Target, a thioredoxin from Micromonosporaceae: MTLLAYFSAPWCAPCRKFGPLLTAEAQARGLSVQRFDVDRDARTSAQNGITSVPTVLVWRDGQVVDRFGQLPPAALRERLEAACGR

Starting antibody Fv: VH: QVQLVQSGAEVKKPGSSVKVSCKASGGTFYSYLISWVRQAPGQGLEWMGGIYNVSGTANYAQKFQGRVTITADESTSTAYMELSSLRSEDTAVYYCARTDYSDDEMDTDVPPAMSIWGQGTTVTVSS VL: QSALTQPASVSASPGQSITISCTGTSSDVEDLDDVSWYQQHPGKAPKLLIFDDSKRPSGVSHRFSGSKSGNTASLTISGLQAEDEADYYCSSEIRAKTYVFGTGTKVTVL

Modelled complex:
């Protein structure tokens, strides 16, 4: 099963726009999104090398198989289709 | 609703420092930014810096870097702005302003912008 | 370093519409995003009118509308009323939790 880890913050204006898009596209494909706040979850963020927000990690079978920031809808769909196919 | 009450007016000599307080009362949102904004007589608004409560980290406008220190005391719900090496050009009204962050991105009652302002604190720098 | 440039003044008669521009003029303001607008009457603290480019907080009249295209944001006041005579400022986040205000616009109702 594939899991999306979404790192964000409330003060991040791009995150406020991208989050709803990510949630909708993930839901359309049956992908789970787990949300992390980079200030409240600082240890997890550091352990995963998160240096900017928004950042999405794609986990498959306990491994990070993809990593990306804010994307337009077409590019996001491509990344999520690849996550489902592999 | 959250209200911000600032400390009273100050008259200062050049070369001294001033520390203005901004006390929050009411409100239940725990993720917020306190900004400090000044306005010299007849001039526009000037953002000086702010402090985010979750991280406790302050950020400063480049113009004020090195002269301004912004701190907060969570136990008293009070933020502080200290401006050092005062000059006559620092004569202004100093505002604190608060941005609350809601869990609901569609909530127009809690906009992620400076929606709550203190009454302002007049600081006069004269010899 | 970053500046948001606004016209110094705009005037119109009651009932007319006016538009105030806010334009980024430095490399730190490539495309404006998440623009806020503030109204300030003399001797008063600023009041938030618009956030996220075009959204109105609850309690703000729909006579106020915001829009954005590229590095220029606009505030439109329709059905101008005497109480709209005030100073208006745009604001943008230039880095995480770091902001800048525009130069300000005085609106005069004739």
């Amino acid at each position: 099963m594939t899991l999306l880890a979404y790192f964000s913050a409330p003060w991040c204006a791009p995150c406020r726009k991208f989050g709803p898009l990510l949630t909708a596209e993930a839901q359309a494909r049956g992908l789970s999104v787990q949300r992390f706040d980079v200030d409240r979850d600082a240890r997890t963020s550091a352990q995963n090398g998160i240096t900017s927000v928004p950042t999405v990690l794609v986990w498959r079978d306990g491994q990070v198989v993809d990593r990306f920031g804010q994307l337009p809808p077409a590019a996001l769909r491509e990344r999520l289709e690849a996550a489902c196919g592999r | 609703q959250v209200q911000l009450v600032q400390s009273g007016a100050e008259v200062k000599k050049p070369g001294s420092s001033v520390k203005v307080s901004c006390k929050a009362s009411g409100g239940t949102f725990y993720s917020y930014l306190i900004s400090w904004v000044r306005q010299a007589p007849g001039q526009g608004l000037e953002w000086m810096g702010g402090i985010y409560n979750v991280s406790g980290t302050a950020n400063y406008a480049q113009k004020f870097q090195g002269r301004v220190t912004i701190t907060a005391d969570e136990s008293t719900s009070t933020a502080y702005m200290e401006l050092s090496s005062l000059r006559s050009e620092d004569t202004a009204v100093y505002y604190c302003a608060r941005t609350d962050y809601s869990d609901d991105e569609m909530d127009t009652d809690v906009p992620p912008a400076m929606s709550i302002w203190g009454q302002g604190t007049t600081v006069t720098v004269s010899s | 370093q970053s500046a948001l440039t606004q016209p110094a003044s705009v005037s119109a008669s009651p009932g007319q519409s006016i538009t105030i521009s806010c334009t980024g003029t430095s490399s730190d303001v490539e495309d404006l995003d998440d623009v806020s607008w503030y109204q300030q009457h003399p001797g008063k603290a600023p009041k938030l009118l618009i956030f996220d480019d075009s959204k109105r907080p609850s309690g703000v009249s729909h006579r106020f509308s915001g829009s954005k295209s590229g590095n220029t944001a606009s505030l439109t006041i329709s059905g101008l009323q005497a109480e709209d005579e005030a100073d208006y400022y745009c604001s943008s986040e230039i880095r995480a939790k770091t902001y800048v205000f525009g130069t300000g616009t005085k609106v005069t109702v004739l």

The site spans the target's exposed P10–W11 loop, the following helix with R16, K17 and P20, and nearby D39 and R40. Antibody residues carry H: or L: for heavy or light chain and are numbered sequentially along each chain; target residues have no prefix. All structures and binding effects here come from evaluating computer models, not from measurement. Each mutant is compared with the parent, the best design so far.

H:P112, in CDR-H3, rests against R16. What does H:P112D do?

Result: The modelled interaction gets weaker. The aspartate forms a salt bridge with R16, but L:D52 loses its bridge to R16, L:D53 its bridge to K17, and L:D34 its contact with A13. The new pairing may come at the expense of existing ones.

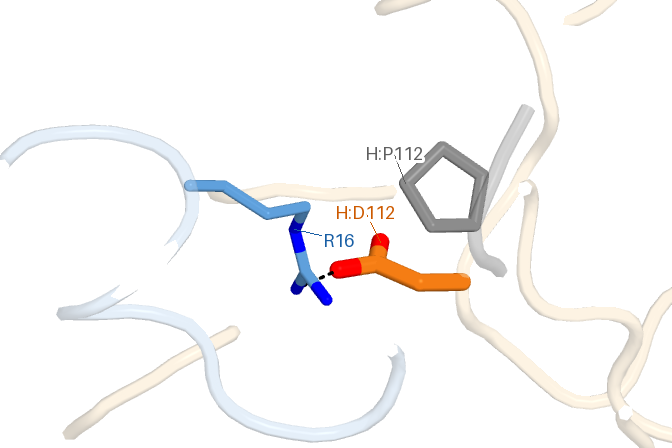
H:P112D beside R16, with the old side chain gray, the new one orange and target residues blue. Throughout, dashed lines are the polar contacts of just the one model drawn; the text follows the consensus of the predictions, so the two can differ.

H:Y30 has no steady contact, H:S31 grazes P10 and R40, H:Y101 lies against P10 and W11, and L:D33 pairs with K17. How do H:Y30W, H:S31E, H:Y101D and L:D33Y fare together?

Result: The modelled interaction is far weaker, and the antibody cannot be placed reliably. Putting a charge against nonpolar P10 and W11 is one plausible cost, though no mutation is isolated.

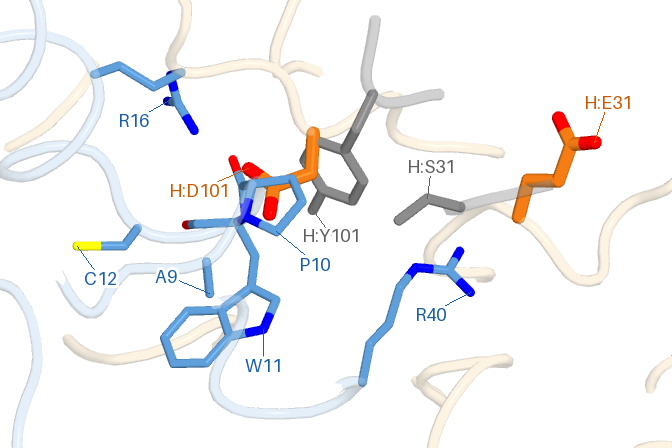
H:Y101D and H:S31E overlaid on the parent's pose, near P10, W11 and R40.

L:K97, in CDR-L3, lies along W11. What follows from L:K97R?

Result: The modelled interaction gets stronger, and this mutant becomes the parent. Arginine keeps the W11 contact, while H:S31 and the backbone of H:Y30 gain hydrogen bonds to R40. Its flat, charged tip may suit the indole ring and subtly reseat the antibody.

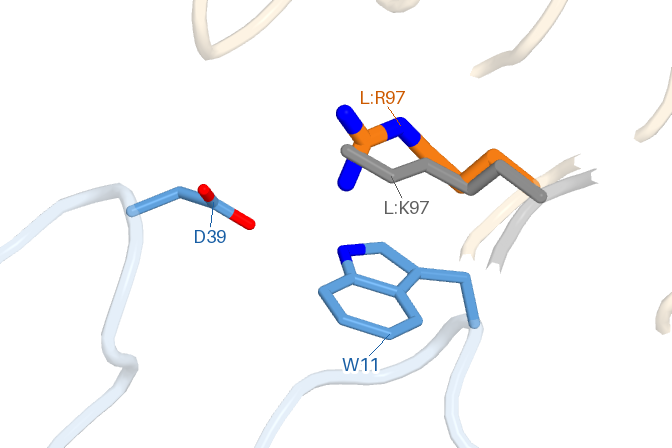
L:K97R with W11 and D39.

H:S55 brushes D39, H:Y101 covers P10 and W11, L:E93 skims W11 and A13, and L:A96 touches W11. What about combining H:S55T, H:Y101F, L:E93M and L:A96E?

Result: A stronger modelled interaction makes this the new parent, with all four mutations kept. H:T55 sits against D39, H:F101 retains P10 and W11, L:E96 retains W11, and L:M93 only grazes it. L:R97 gains a salt bridge with D39. That bridge and closer packing may help, but no single mutation can be credited.

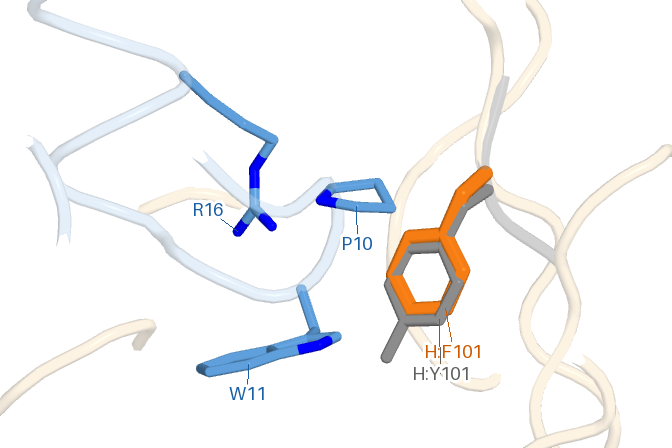
H:Y101F with P10, W11 and R16.

H:V54 contacts D39 and R40, H:F101 covers P10 and W11, and H:P112 meets R16. H:E105 lies against R16 and P20 and pairs with R35. What happens with H:V54L, H:F101T, H:E105M and H:P112N?

Result: The modelled interaction weakens greatly, and the antibody adopts a different pose. H:L54 moves to L3 and S32–Q34 of the target, H:T101 grazes Q34 and R35, H:M105 meets D37, and H:N112 meets R40. Removing an aromatic ring and a salt bridge together may leave the original site poorly matched.

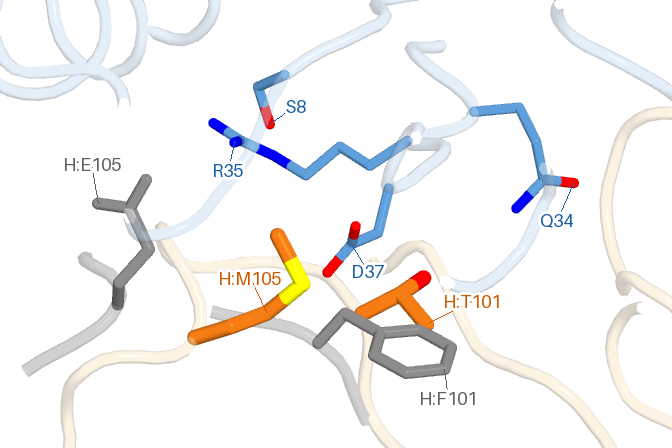
H:E105M and H:F101T near Q34, R35 and D37, with the parent overlaid on the mutant's pose.

L:D34 touches A13 and pairs with R16, while L:R97 touches W11 and pairs with D39. How do L:D34E and L:R97Q fare alongside H:F101W, facing P10 and W11, and H:P112S, facing R16?

Result: The modelled interaction is much weaker. The new side chains keep most of the old contacts, but L:Q97 lacks the D39 bridge. L:D52 and L:D53 also lose their salt bridges, and H:E105 leaves R16. Lost charge pairing is a likely contributor.

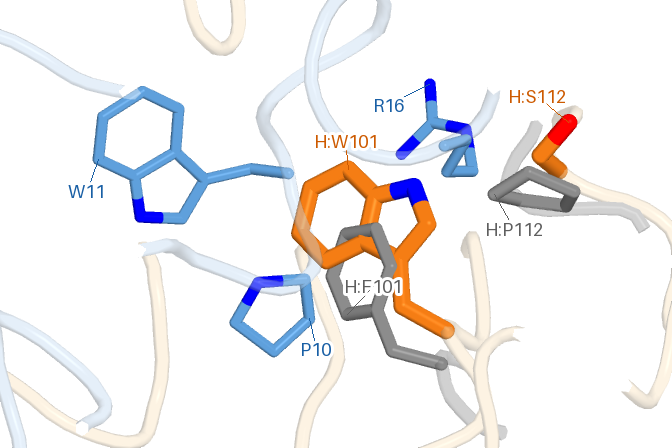
H:F101W and H:P112S with P10, W11 and R16.

H:F29 makes no steady contact, H:M106 touches P20, H:P112 touches R16, and L:E96 touches W11. What comes of H:F29S, H:M106G, H:P112T and L:E96Q?

Result: The modelled interaction weakens. H:T112 and L:Q96 keep their partners and H:S29 stays clear of the target, but H:G106 gives up P20 and H:E105 slips off R16. A looser CDR-H3 could be responsible, though the mutations cannot be separated.

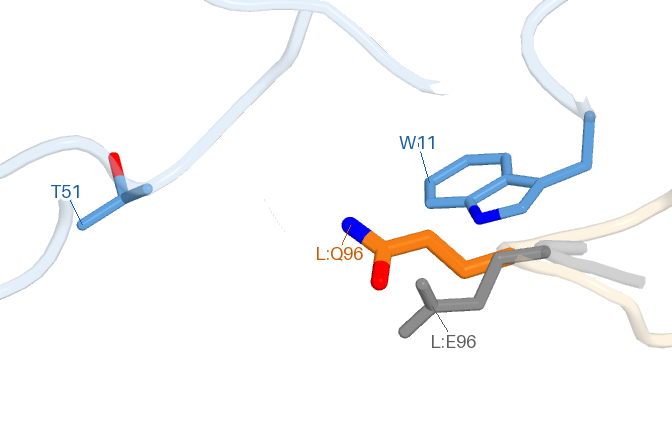
L:E96Q with W11 and T51.

L:D52, in CDR-L2, forms a salt bridge with R16. How does L:D52W compare?

Result: This mutant has a weaker modelled interaction. Tryptophan lies against R16, and L:D33 picks up a bridge to K17, but H:E105 loses contact with R16 and P20. A bulky ring seems a poor substitute for the negative charge here.

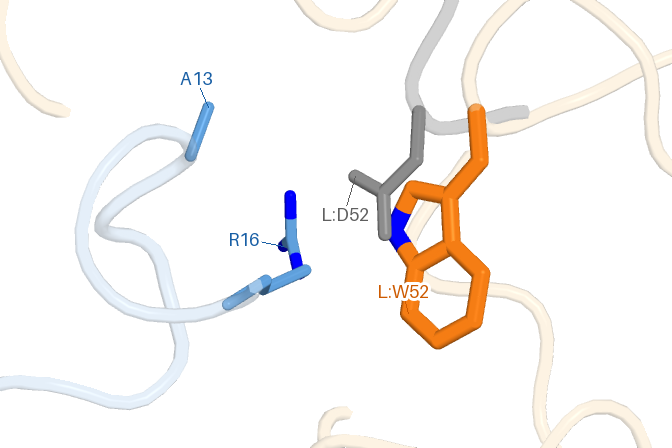
L:D52W with A13 and R16.

H:E105 contacts R16, P20 and R35, H:P112 meets R16, L:D34 contacts A13 and R16, and L:D53 pairs with K17. What is the effect of H:E105P, H:P112R, L:D34T and L:D53Y?

Result: The modelled interaction falls off sharply, with no dependable pose. Removing acids and adding an arginine opposite a positively charged surface probably spoils the charge match.

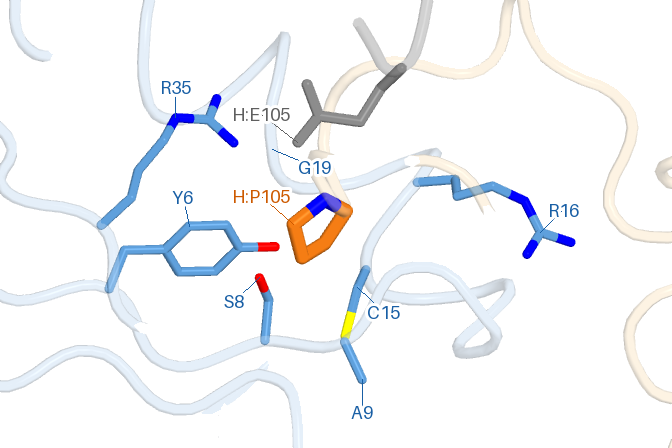
H:E105P overlaid on the parent's pose, near R16, G19 and R35.

H:Y52, in CDR-H2, nestles against W11 and D39. What does H:Y52E do?

Result: The modelled interaction becomes far weaker, and the antibody's placement is uncertain. Glutamate probably both removes aromatic packing against W11 and repels D39.

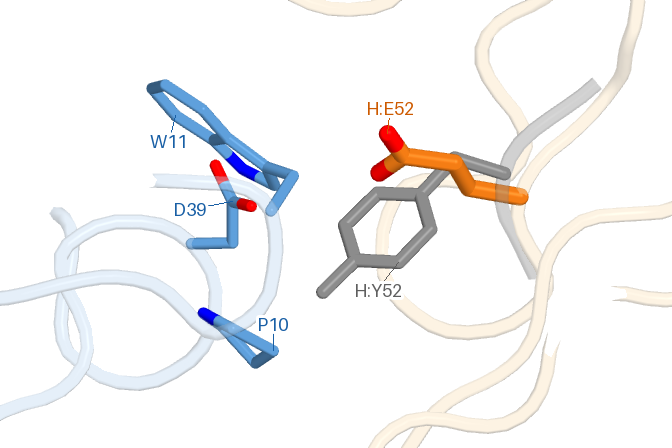
H:Y52E with P10, W11 and D39.

H:P112 still rests against R16. How does H:P112E, with a longer acid than aspartate, fare?

Result: The modelled interaction gets much weaker. Glutamate forms a salt bridge with R16, while H:E105 loses its contact there. Every mutant replacing this proline has done worse so far, suggesting that its rigid ring shapes CDR-H3 in a way a charge pair cannot repay.

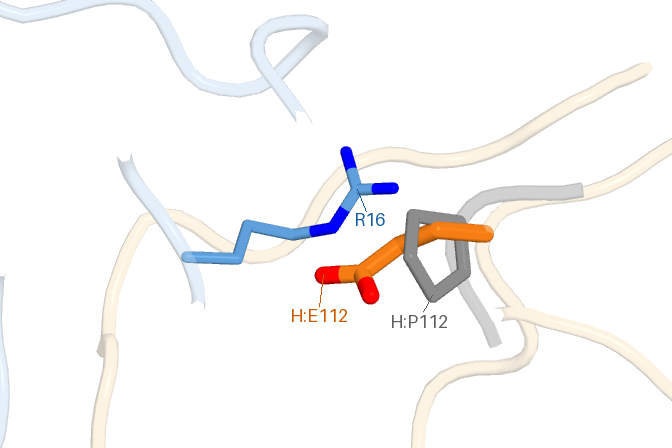
H:P112E beside R16.

L:D53, in CDR-L2, pairs with K17. What changes with L:D53G?

Result: The modelled interaction is about the same, and the parent stays. Glycine makes no steady contact, and H:E105 and L:D34 lose their hold on R16. However, L:D33 takes over the K17 bridge, and framework residue L:K68 no longer sits near the like-charged K17. These shifts may cancel out.

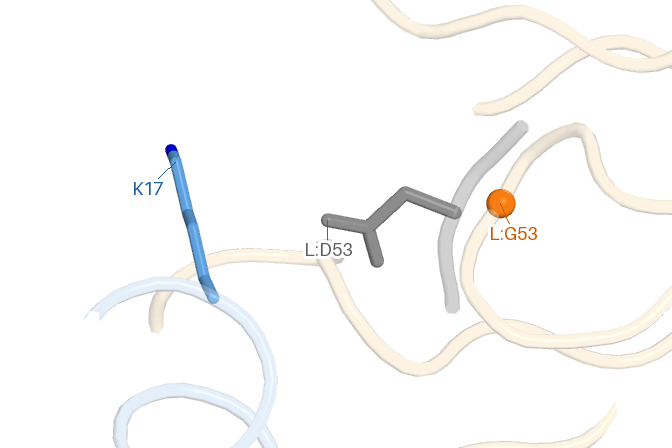
L:D53G beside K17.

H:T55 touches D39, H:F101 covers P10 and W11, H:P112 meets R16, and L:M93 skims W11. What results from H:T55S, H:F101Y, H:P112G and L:M93I?

Result: A far weaker modelled interaction comes with no trustworthy pose. H:S55 and H:Y101 were both present in the well-placed starting design, so suspicion falls more on flexible glycine replacing proline, although L:M93I could contribute.

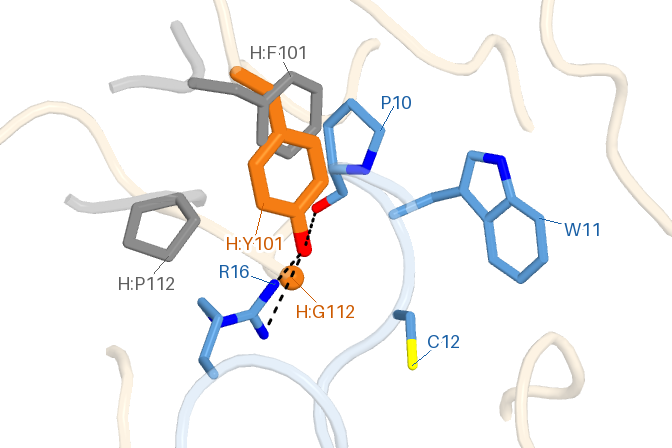
H:F101Y and H:P112G overlaid on the parent's pose, near P10, W11 and R16.

H:Y30, in CDR-H1, lies against R40 and hydrogen-bonds to it through the backbone. What about H:Y30K?

Result: The modelled interaction is essentially unchanged, so the parent is retained. Lysine loses the packing but keeps the backbone bond, which suggests that the side chain matters little here.

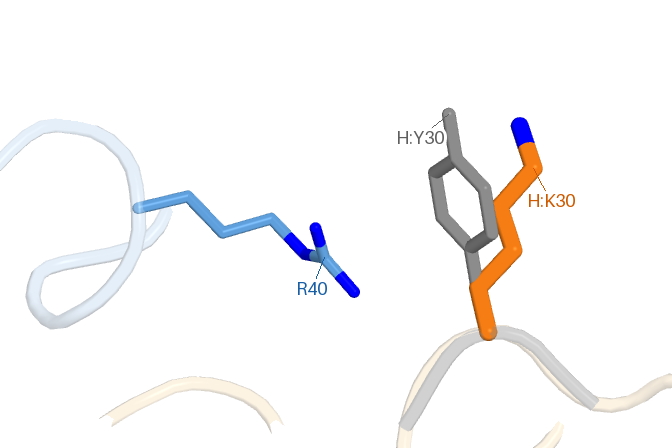
H:Y30K beside R40.

L:R97 lies along W11 and pairs with D39. What does L:R97S do?

Result: The modelled interaction weakens greatly. Serine scarcely reaches W11, the D39 bridge disappears, and H:M106 loses P20. This position appears to need both length and positive charge.

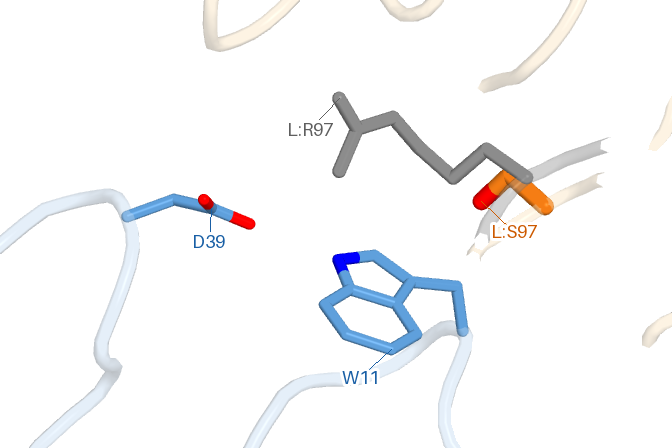
L:R97S with W11 and D39.

The best design overall carries H:S55T, H:Y101F, L:E93M, L:A96E and L:K97R. Its modelled interaction is far stronger than the starting design's, and its interface is confidently predicted.

Final sequence: VH: QVQLVQSGAEVKKPGSSVKVSCKASGGTFYSYLISWVRQAPGQGLEWMGGIYNVTGTANYAQKFQGRVTITADESTSTAYMELSSLRSEDTAVYYCARTDFSDDEMDTDVPPAMSIWGQGTTVTVSS VL: QSALTQPASVSASPGQSITISCTGTSSDVEDLDDVSWYQQHPGKAPKLLIFDDSKRPSGVSHRFSGSKSGNTASLTISGLQAEDEADYYCSSMIRERTYVFGTGTKVTVL

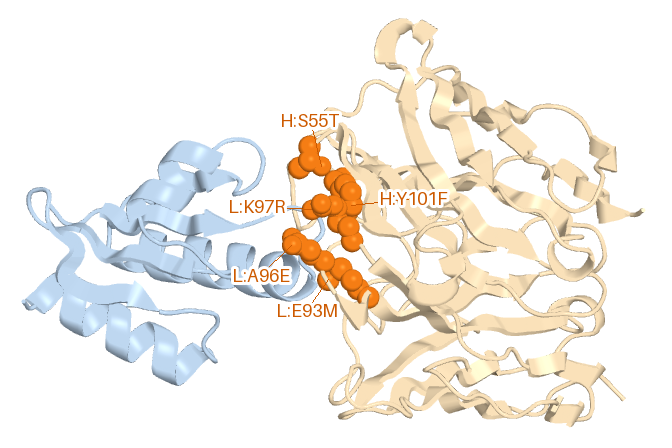
The final complex, with the target pale blue, the antibody pale orange and side chains that differ from the start shown as orange spheres.

The predictions favor a binder that surrounds W11 and its neighbours: tyrosine at H:52, an aromatic ring such as phenylalanine at H:101, and arginine at L:97 reaching on to D39. They favor proline at H:112 against R16 and an acid at L:52 to pair with that arginine. Acids at L:34 and H:105 also match R16 and R35, though these positions were changed only in combinations. L:53 and H:30 look tolerant of substitution.

The predictions argue against an acid at H:52, a short neutral side chain at L:97, a bulky ring in place of L:D52, and trading H:P112 for an acid, even when that adds a salt bridge.